Q: The target is the chemotaxis protein CheW from Pseudomonadota, and the binder is a 69-residue minibinder.

Target sequence: MLFMQFKIDDDRYVIEAKDIIEIVPFANLKRIPKAPPYVAGLLNYRGDTVPVIDVCFLMSEKLCEFKLSSRIALVNYKDDEGKLVCLGLLIEHLTETVRFDEKDFSNSGVALKDNPYLGKVVIDNNCIVQMVNIRKIIPEEAREILFNGSYSG

Starting binder: MKDFFAEYEKIDKNSLLVIDFGGHIFVFKVKDGKITFESVKKYYKKRYGEDLSPELESKILEALKLIKQ

This is the structural model for those sequences.
């Protein structure tokens, strides 16, 4: 299976490449007043308005820095009604591909209420690499903001 | 550090081509077949409503020579 890899504070994470539409350079976003802090804002993506989640903040409570290695991953997100919509993920260091076999993944043995997007793990060169589940990436509180705003592309 | 890569993946009957193009990473998904220039062109037109630029066209052709299906 092909993945895009990123790091947060030296912790390794992967997103399945099949769920990615395109990865674009970090760009200025329109802020959404009173949105949760992990909602980075709105991106003009090829004429469509796309909501963007700051994954660095979501996972570490530190905002993504404006760096050359910082990217916005445009992904297919399935909403609560099963509709596919475009979602942006703002991530630092999203620049590498890696390959793992599905059979090499195992359950982490840890499930926290506040990080349902963290999935199975694989060992690579004595390091733990963890899969991110796109379908669970948006906290429940933000789904109303994103869906009521009609941010689909 | 590489400035360009192309990756191929087959998922069931579908094929995936990932291309790094100048800091943009495109993911082409082709149903029921191999990745070809025509299938990538069709996917791009359907997804973005526009034709490939000459520069992106050239990179796709280069990537198709490098990948092994």

How does the starting design sit?

A: These structures and outcomes come from a prediction model, and real binding may differ. The binder's third strand runs along the target's Ile20 to Pro25, with binder Ile25 pairing backbones with target Ile23. Its first strand lies by the target's Met1, Leu2, Thr97 and Arg99, and its first helix reaches the target's Ile21 and Arg46. This design is the initial baseline.

Q: What does the binder replacement K2P do?

A: Lys2, in the opening loop, has no lasting contact with CheW. Predicted binding is essentially unchanged, and the baseline stays. Proline makes no steady contact either, which probably explains the indifference.

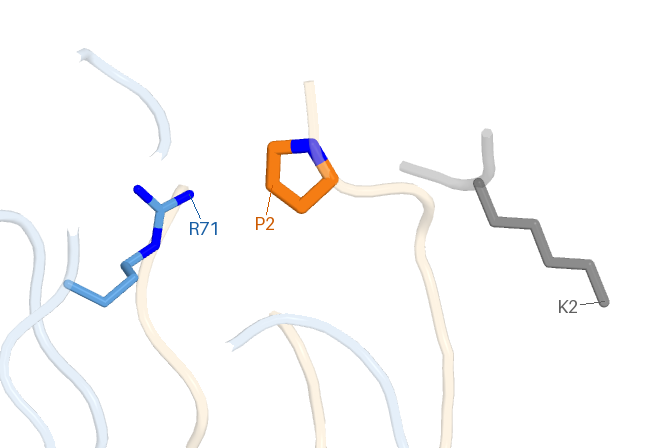
K2P near target Arg71, with the old binder overlaid on the new pose; close-ups show old side chains gray, new ones orange and target residues blue. The close-ups each come from a single predicted structure, whose polar contacts are dashed; only those that persist from model to model count as bonds in the text.

Q: And Y8L with Y48Q?

A: Tyr8, in the first strand, hydrogen-bonds through its backbone to target Arg99. Tyr48, in the first helix, bonds to target Glu22 and rests against target Arg46. Predicted binding is greatly reduced, so neither is kept. The model cannot place this binder reliably. Losing two aromatic rings may remove too much support, though their shares are unknown.

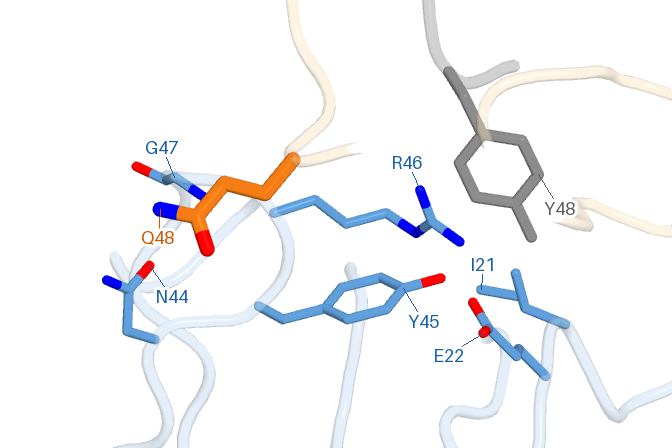
Y48Q overlaid on the earlier pose, by target Glu22, Tyr45 and Arg46.

Q: What about V27E?

A: Val27, in the third strand, leans on target Ile20. The replacement is predicted to be severely damaging and is dropped. No dependable pose emerges, probably because a carboxylate is costly to bury against a hydrophobic patch.

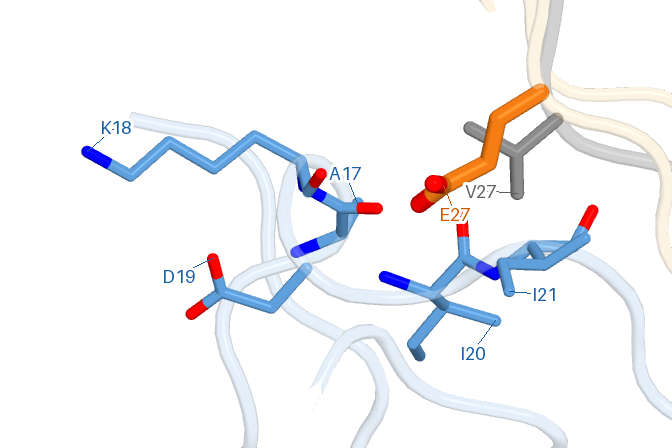
V27E overlaid on the earlier pose, by target Ala17, Ile20 and Ile21.

Q: How does Y8K fare?

A: It replaces the tyrosine whose backbone bonds to target Arg99. Predicted binding is reduced, and Tyr8 stays. The bond survives, but binder Val18 loses touch with target Leu2. The ring may help seat the strand, or lysine may be unwelcome near the positive arginine.

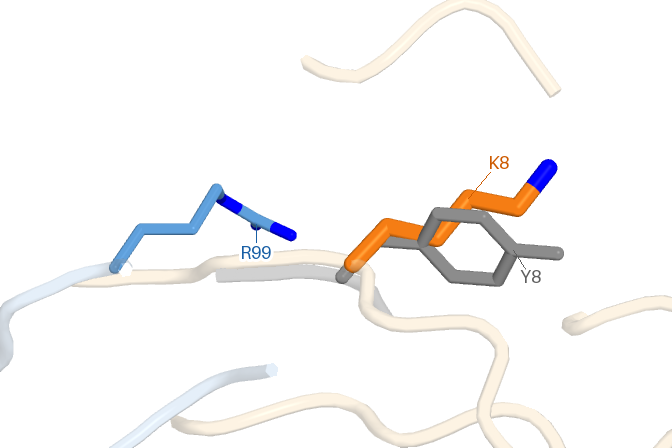
Y8K beside target Arg99.

Q: What happens with D20P?

A: Asp20, in the second strand, has no regular partner on CheW. Predicted binding is improved, and this becomes the baseline. Proline has no partner either, while binder Glu9 loses its bond to target Met1's backbone and binder Val18 leaves target Leu2. The contacts don't explain the gain; proline might stiffen the binder in a useful shape.

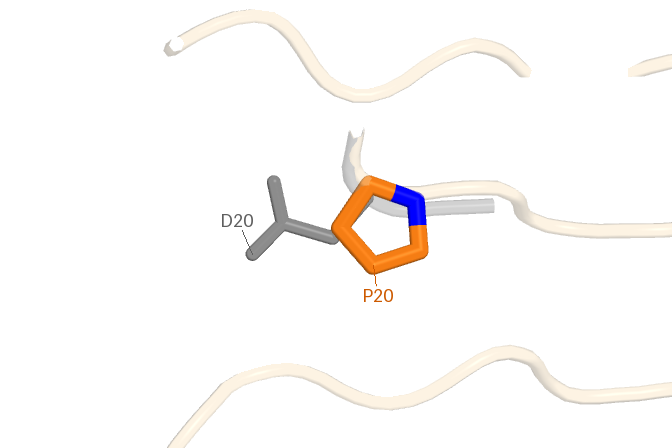
D20P, with no target residue near enough to draw.

Q: Suppose I11L, K29E and R47Y come together?

A: In the baseline, Ile11 touches target Lys18, Lys29 bonds to the backbone of target Lys18 and Ile20, and Arg47 lies against target Ile21. The set is predicted to destabilize the complex severely and is discarded. Its placement is uncertain. Glutamate cannot donate lysine's hydrogen bonds, which is one plausible cause among three changes.

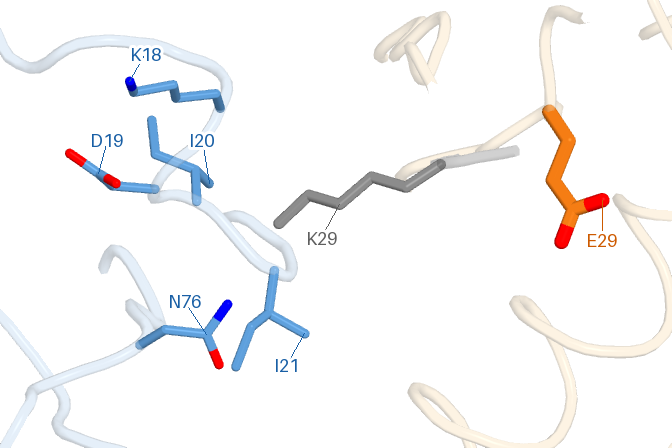
K29E overlaid on the earlier pose, by target Lys18, Asp19 and Ile20.

Q: And F4I, E9M and L16Q?

A: Phe4, in the opening loop, covers target Met4 and Leu94 to Thr97. Glu9 touches target Met1 and Leu2, bonds to the latter's backbone and forms a salt bridge with target Arg99. Leu16, in the second strand, meets target Lys18. Predicted binding falls sharply, so the baseline stands. No reliable pose appears. Methionine cannot reproduce glutamate's polar bonds, but the other replacements may also contribute.

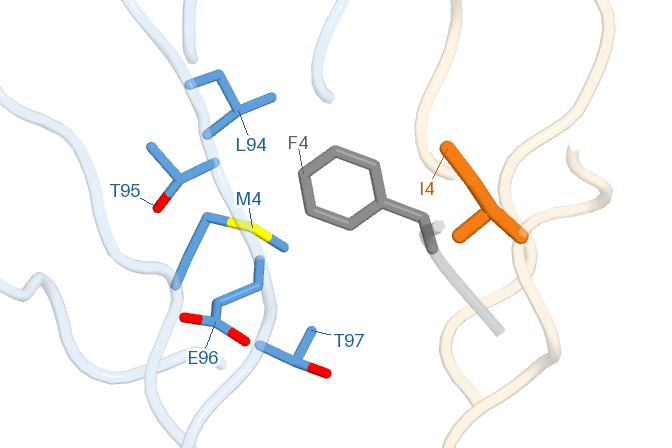
F4I overlaid on the earlier pose, by target Met4 and Leu94 to Thr97.

Q: What do V18I and F26V do?

A: Val18 only grazes target Leu2, while Phe26, in the third strand, rests on target Glu22. The pair is predicted to impair binding and is left out. Ile18 merely brushes target Leu2 and Ala17, Val26 loses steady contact, and binder Arg47 trades target Ile21 for a bond to target Tyr45. The small valine may leave a gap.

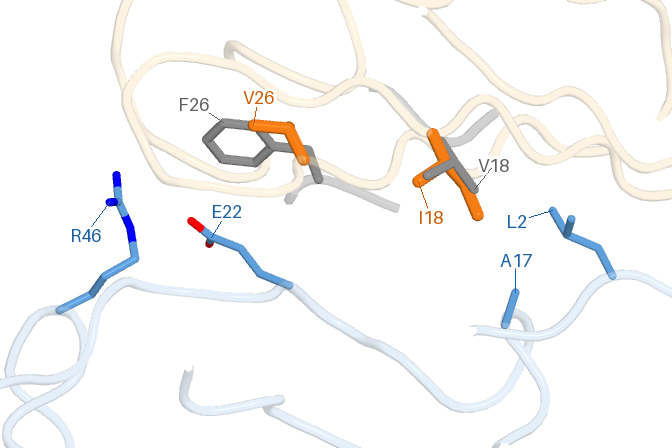
V18I and F26V with target Leu2, Ala17, Glu22 and Arg46.

Q: What about Y8S, E9K and F26L?

A: Tyr8 and Glu9 tie the first strand to target Arg99, Met1 and Leu2, and Phe26 meets target Glu22. The combination is predicted to be damaging and is not adopted. Leu26 keeps its contact, but Ser8 and Lys9 disengage, and binder Glu7 loses target Thr97. The first strand seems to loosen, perhaps because the reversed charge repels target Arg99.

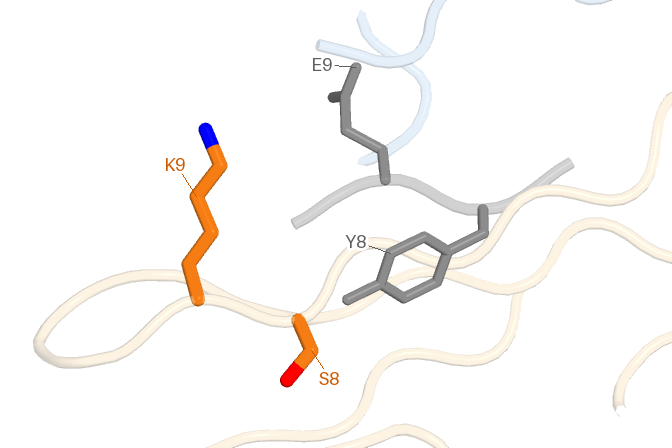
Y8S and E9K, with the old binder overlaid on the new pose.

Q: How does I11D fare?

A: Ile11, in the first strand, lies along target Lys18. Predicted binding is reduced, so isoleucine remains. Aspartate forms no salt bridge with that lysine, and the binder's Glu7 and Glu9 lose some hold on target Thr97 and Leu2. Nonpolar contact with the lysine's carbon chain seems more useful here than an opposite charge.

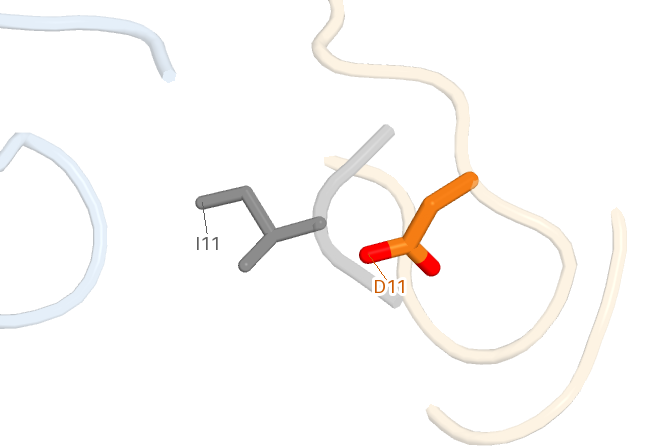
I11D, with the old binder overlaid on the new pose.

Q: And F4L?

A: Phe4 spreads over target Met4 and Leu94 to Thr97. The replacement is predicted to be tolerated, without displacing the baseline. Leucine retains only target Glu96, suggesting that the ring's broad contact contributes little.

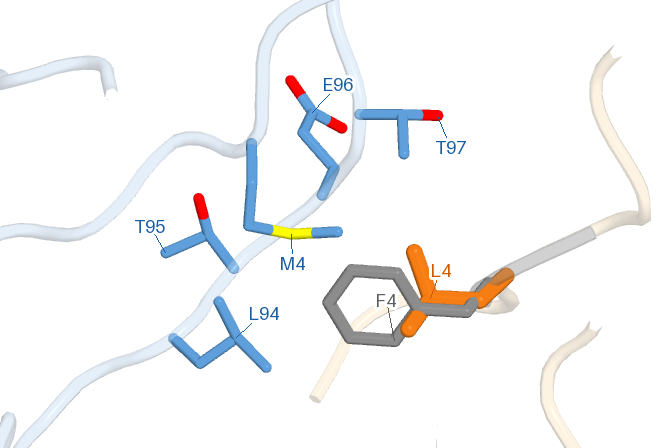
F4L with target Met4 and Leu94 to Thr97.

Q: What comes of E9D with I11Y?

A: Glu9 engages target Met1, Leu2 and Arg99, and Ile11 engages target Lys18. The pair is predicted to destabilize the complex and is set aside. Neither new residue holds a contact, and binder Ala6 takes over Tyr8's backbone bond to target Arg99. The strand appears to slip, possibly because aspartate is too short or tyrosine too bulky.

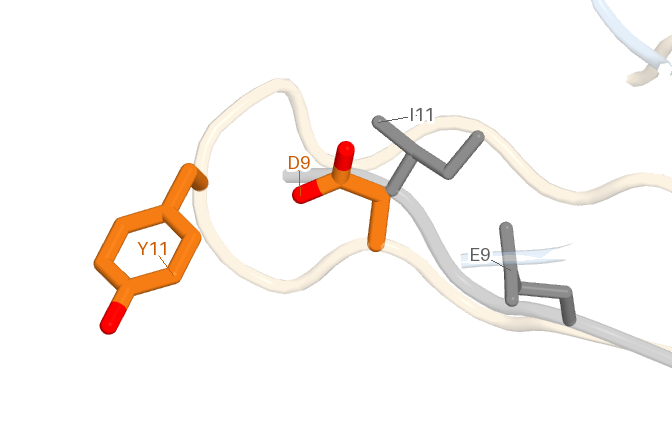
E9D and I11Y, with the old binder overlaid on the new pose.

Q: What about H24Y, I25V and R47P?

A: His24, in the third strand, bonds to target Glu22 and touches target Val24 and Pro25. Ile25 pairs with target Ile23 and reaches target Met4, while Arg47 meets target Ile21. Predicted binding is greatly reduced, and none is retained. The model finds no trustworthy arrangement. Proline could disrupt the first helix, or the other two could disturb the strand pairing.

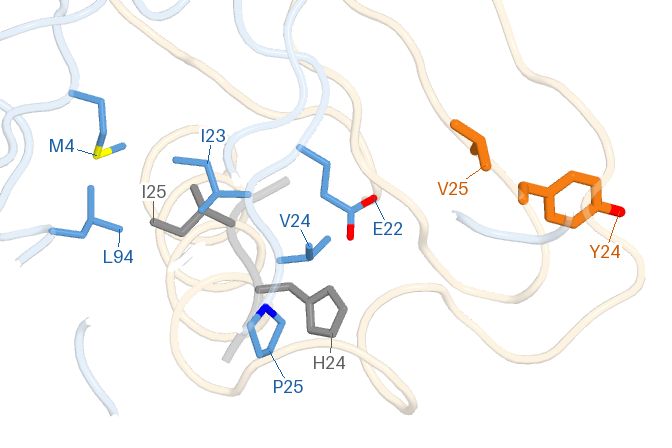
H24Y and I25V overlaid on the earlier pose, by target Met4 and Glu22 to Pro25.

Q: And E7D, Y8D and E9F?

A: Glu7 touches target Leu2, bonds to target Thr97 and forms a salt bridge with target Arg99. Tyr8 also holds that arginine, as does Glu9, alongside target Met1 and Leu2. The trio is predicted to impair binding, so the baseline holds. All three positions disengage and the pose shifts, with binder Ile11 and Asp12 now meeting target Arg99 and Leu2. Acidity alone apparently cannot keep the strand in register.

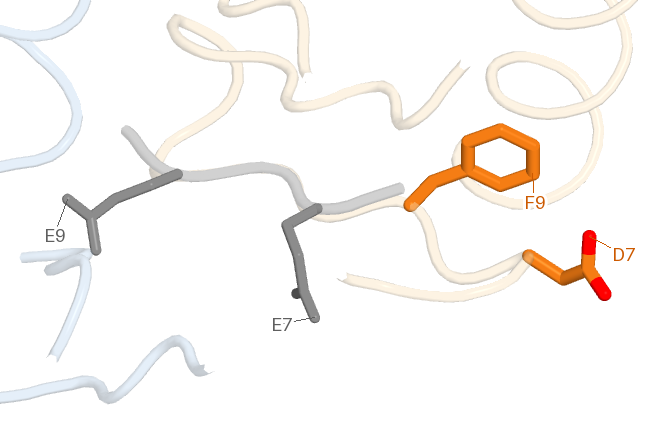
E7D and E9F, with the old binder overlaid on the new pose.

Q: What do D12G and R47Q do?

A: Asp12, in a loop, has no stable contact, and Arg47 lies against target Ile21. The pair is predicted to be advantageous and joins D20P in the baseline. Gly12 stays clear of CheW, Gln47 just skims target Ile21, and binder Val18 regains target Leu2. Glycine may ease the turn, or removing a positive charge near target Arg46 may help; the two effects cannot be separated.

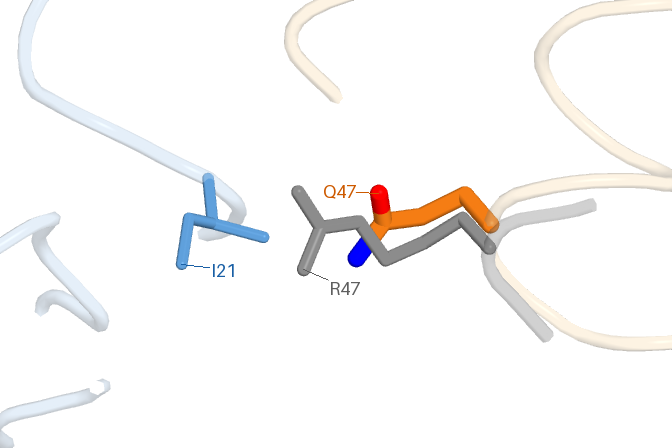
R47Q beside target Ile21.

Q: How about M1F, H24R and Y48F?

A: Met1 has no settled contact. His24 and Tyr48 both bond to target Glu22, with His24 also touching target Val24 and Pro25, and Tyr48 target Arg46. Predicted binding is about unchanged, and the baseline is kept. Phe1 reaches target Leu94 and Thr95. Arg24 forms a salt bridge with target Glu22 but approaches the like-charged target Arg46. Phe48 loses the hydrogen bond while touching target Ile21 and Arg46. Gains and losses may cancel.

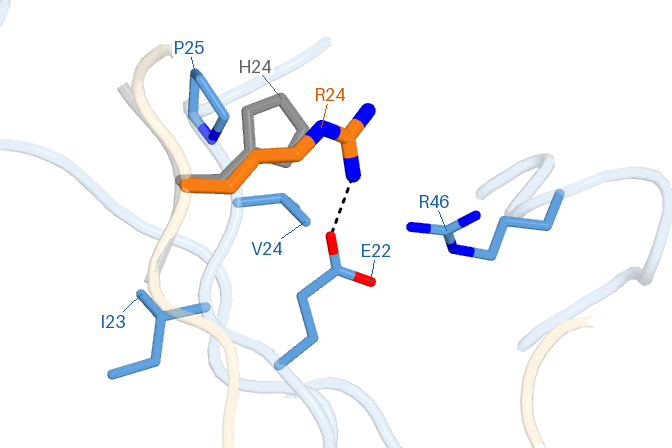
H24R with target Glu22, Val24 and Arg46.

Q: And F4V, E7R and V27I?

A: In this baseline, Phe4 rests on target Thr97, Glu7 holds target Leu2, Thr97 and Arg99, and Val27 touches target Ile20. The set is predicted to be highly damaging and is dropped. Val4 makes only glancing contacts, and Ile27 still meets target Ile20. Arg7 keeps target Thr97 but puts a positive charge beside target Arg99. That repulsion is the likeliest cause, though it is not isolated.

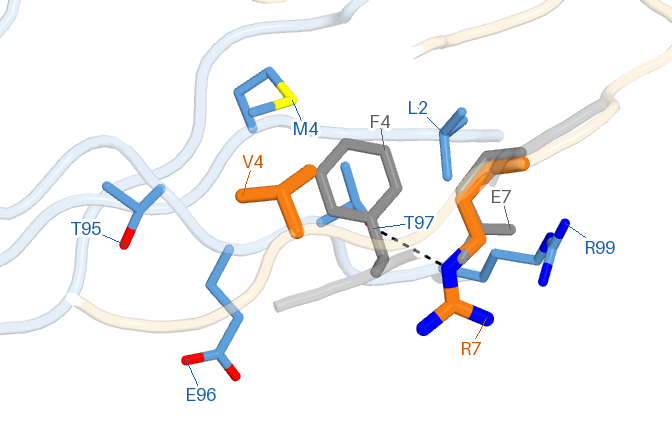
E7R and F4V with target Leu2, Thr97 and Arg99.

Q: What happens with K2S, H24R and V27F?

A: Lys2 now touches target Glu96, His24 meets target Glu22, Val24 and Pro25, and Val27 reaches only target Ile20. Together they are predicted to stabilize the complex, and all enter the baseline. Phe27 spreads across target Met4, Ala17 and Ile20 to Ile23. Arg24 again bridges to target Glu22 near target Arg46. Ser2 brushes target Thr95, with which binder Asp3 now pairs backbones. The ring plausibly fills a hydrophobic hollow, but the credit may be shared.

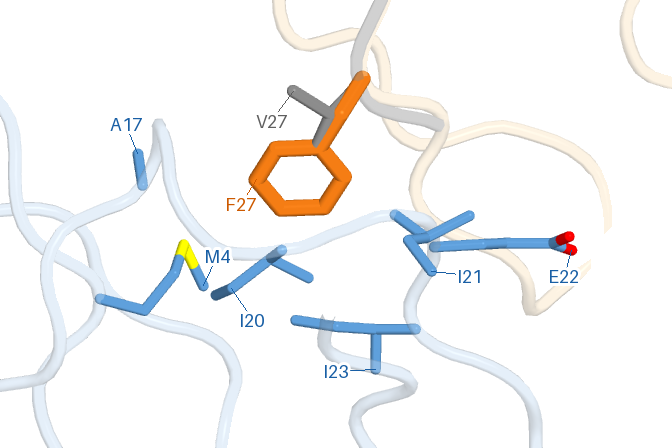
V27F with target Met4, Ala17 and Ile20 to Ile23.

Q: What about Y8E, E9Y and F27V?

A: Tyr8 bonds to target Arg99, Glu9 holds target Met1 and Leu2, and Phe27 covers the patch around target Ile20. Predicted binding is strongly reduced, so the baseline stays. Glu8 hardly reaches the arginine, Tyr9 keeps only its touch on target Leu2, and Val27 only target Ile20. Binder Asp3 also loses its backbone pairing. Weakening two regions at once probably explains the size of the loss.

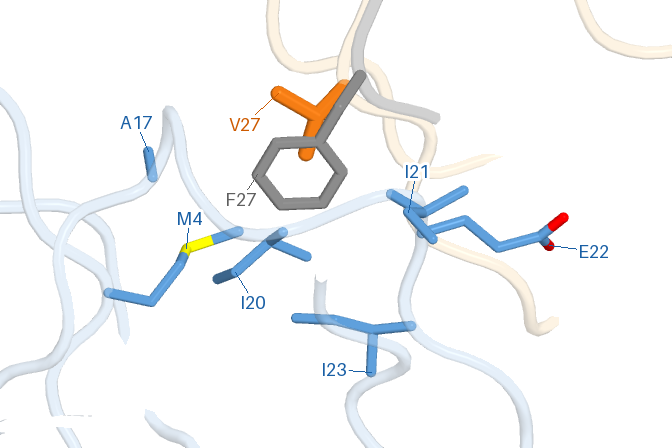
F27V with target Met4, Ala17 and Ile20 to Ile23.

Q: Which design is best overall?

A: The one carrying K2S, D12G, D20P, H24R, V27F and R47Q. Its predicted binding is greatly improved over the start, and its interface is modelled with confidence.

Final binder: MSDFFAEYEKIGKNSLLVIPFGGRIFFFKVKDGKITFESVKKYYKKQYGEDLSPELESKILEALKLIKQ

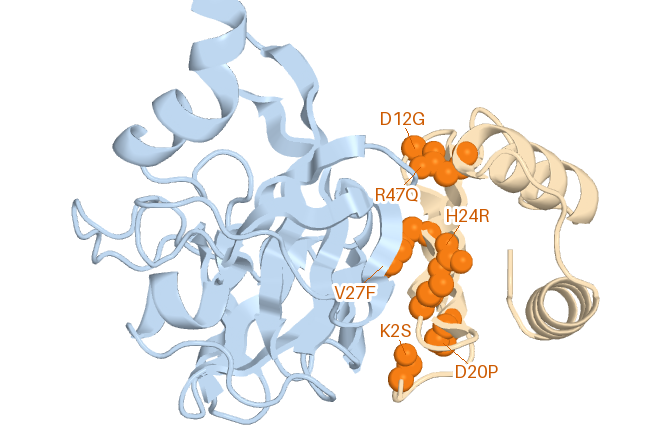
The whole final complex, with the target pale blue, the binder pale orange and side chains that differ from the start as orange spheres.

Q: What does this target want from a binder?

A: The predictions favor a strand paired with target Ile23 through binder Ile25, with a large hydrophobic side chain such as Phe27 over target Met4, Ala17 and Ile20. Beside it, binder Lys29 donates hydrogen bonds to the target's backbone, while binder Arg24 and Tyr48 engage target Glu22, although the Arg24 salt bridge is never shown to help alone.

On the binder's first strand, they favor glutamate at 7 for target Thr97 and Arg99, tyrosine at 8, glutamate at 9 for target Met1 and Leu2, and isoleucine at 11 against target Lys18. Away from direct contact, they favor proline at 20, and glycine at 12 in company with glutamine at 47. Binder positions 2 and 4 accept some variation.

They disfavor acidic residues at binder positions 11 and 27, positive charge facing target Arg99, and changes that pull the first strand out of register.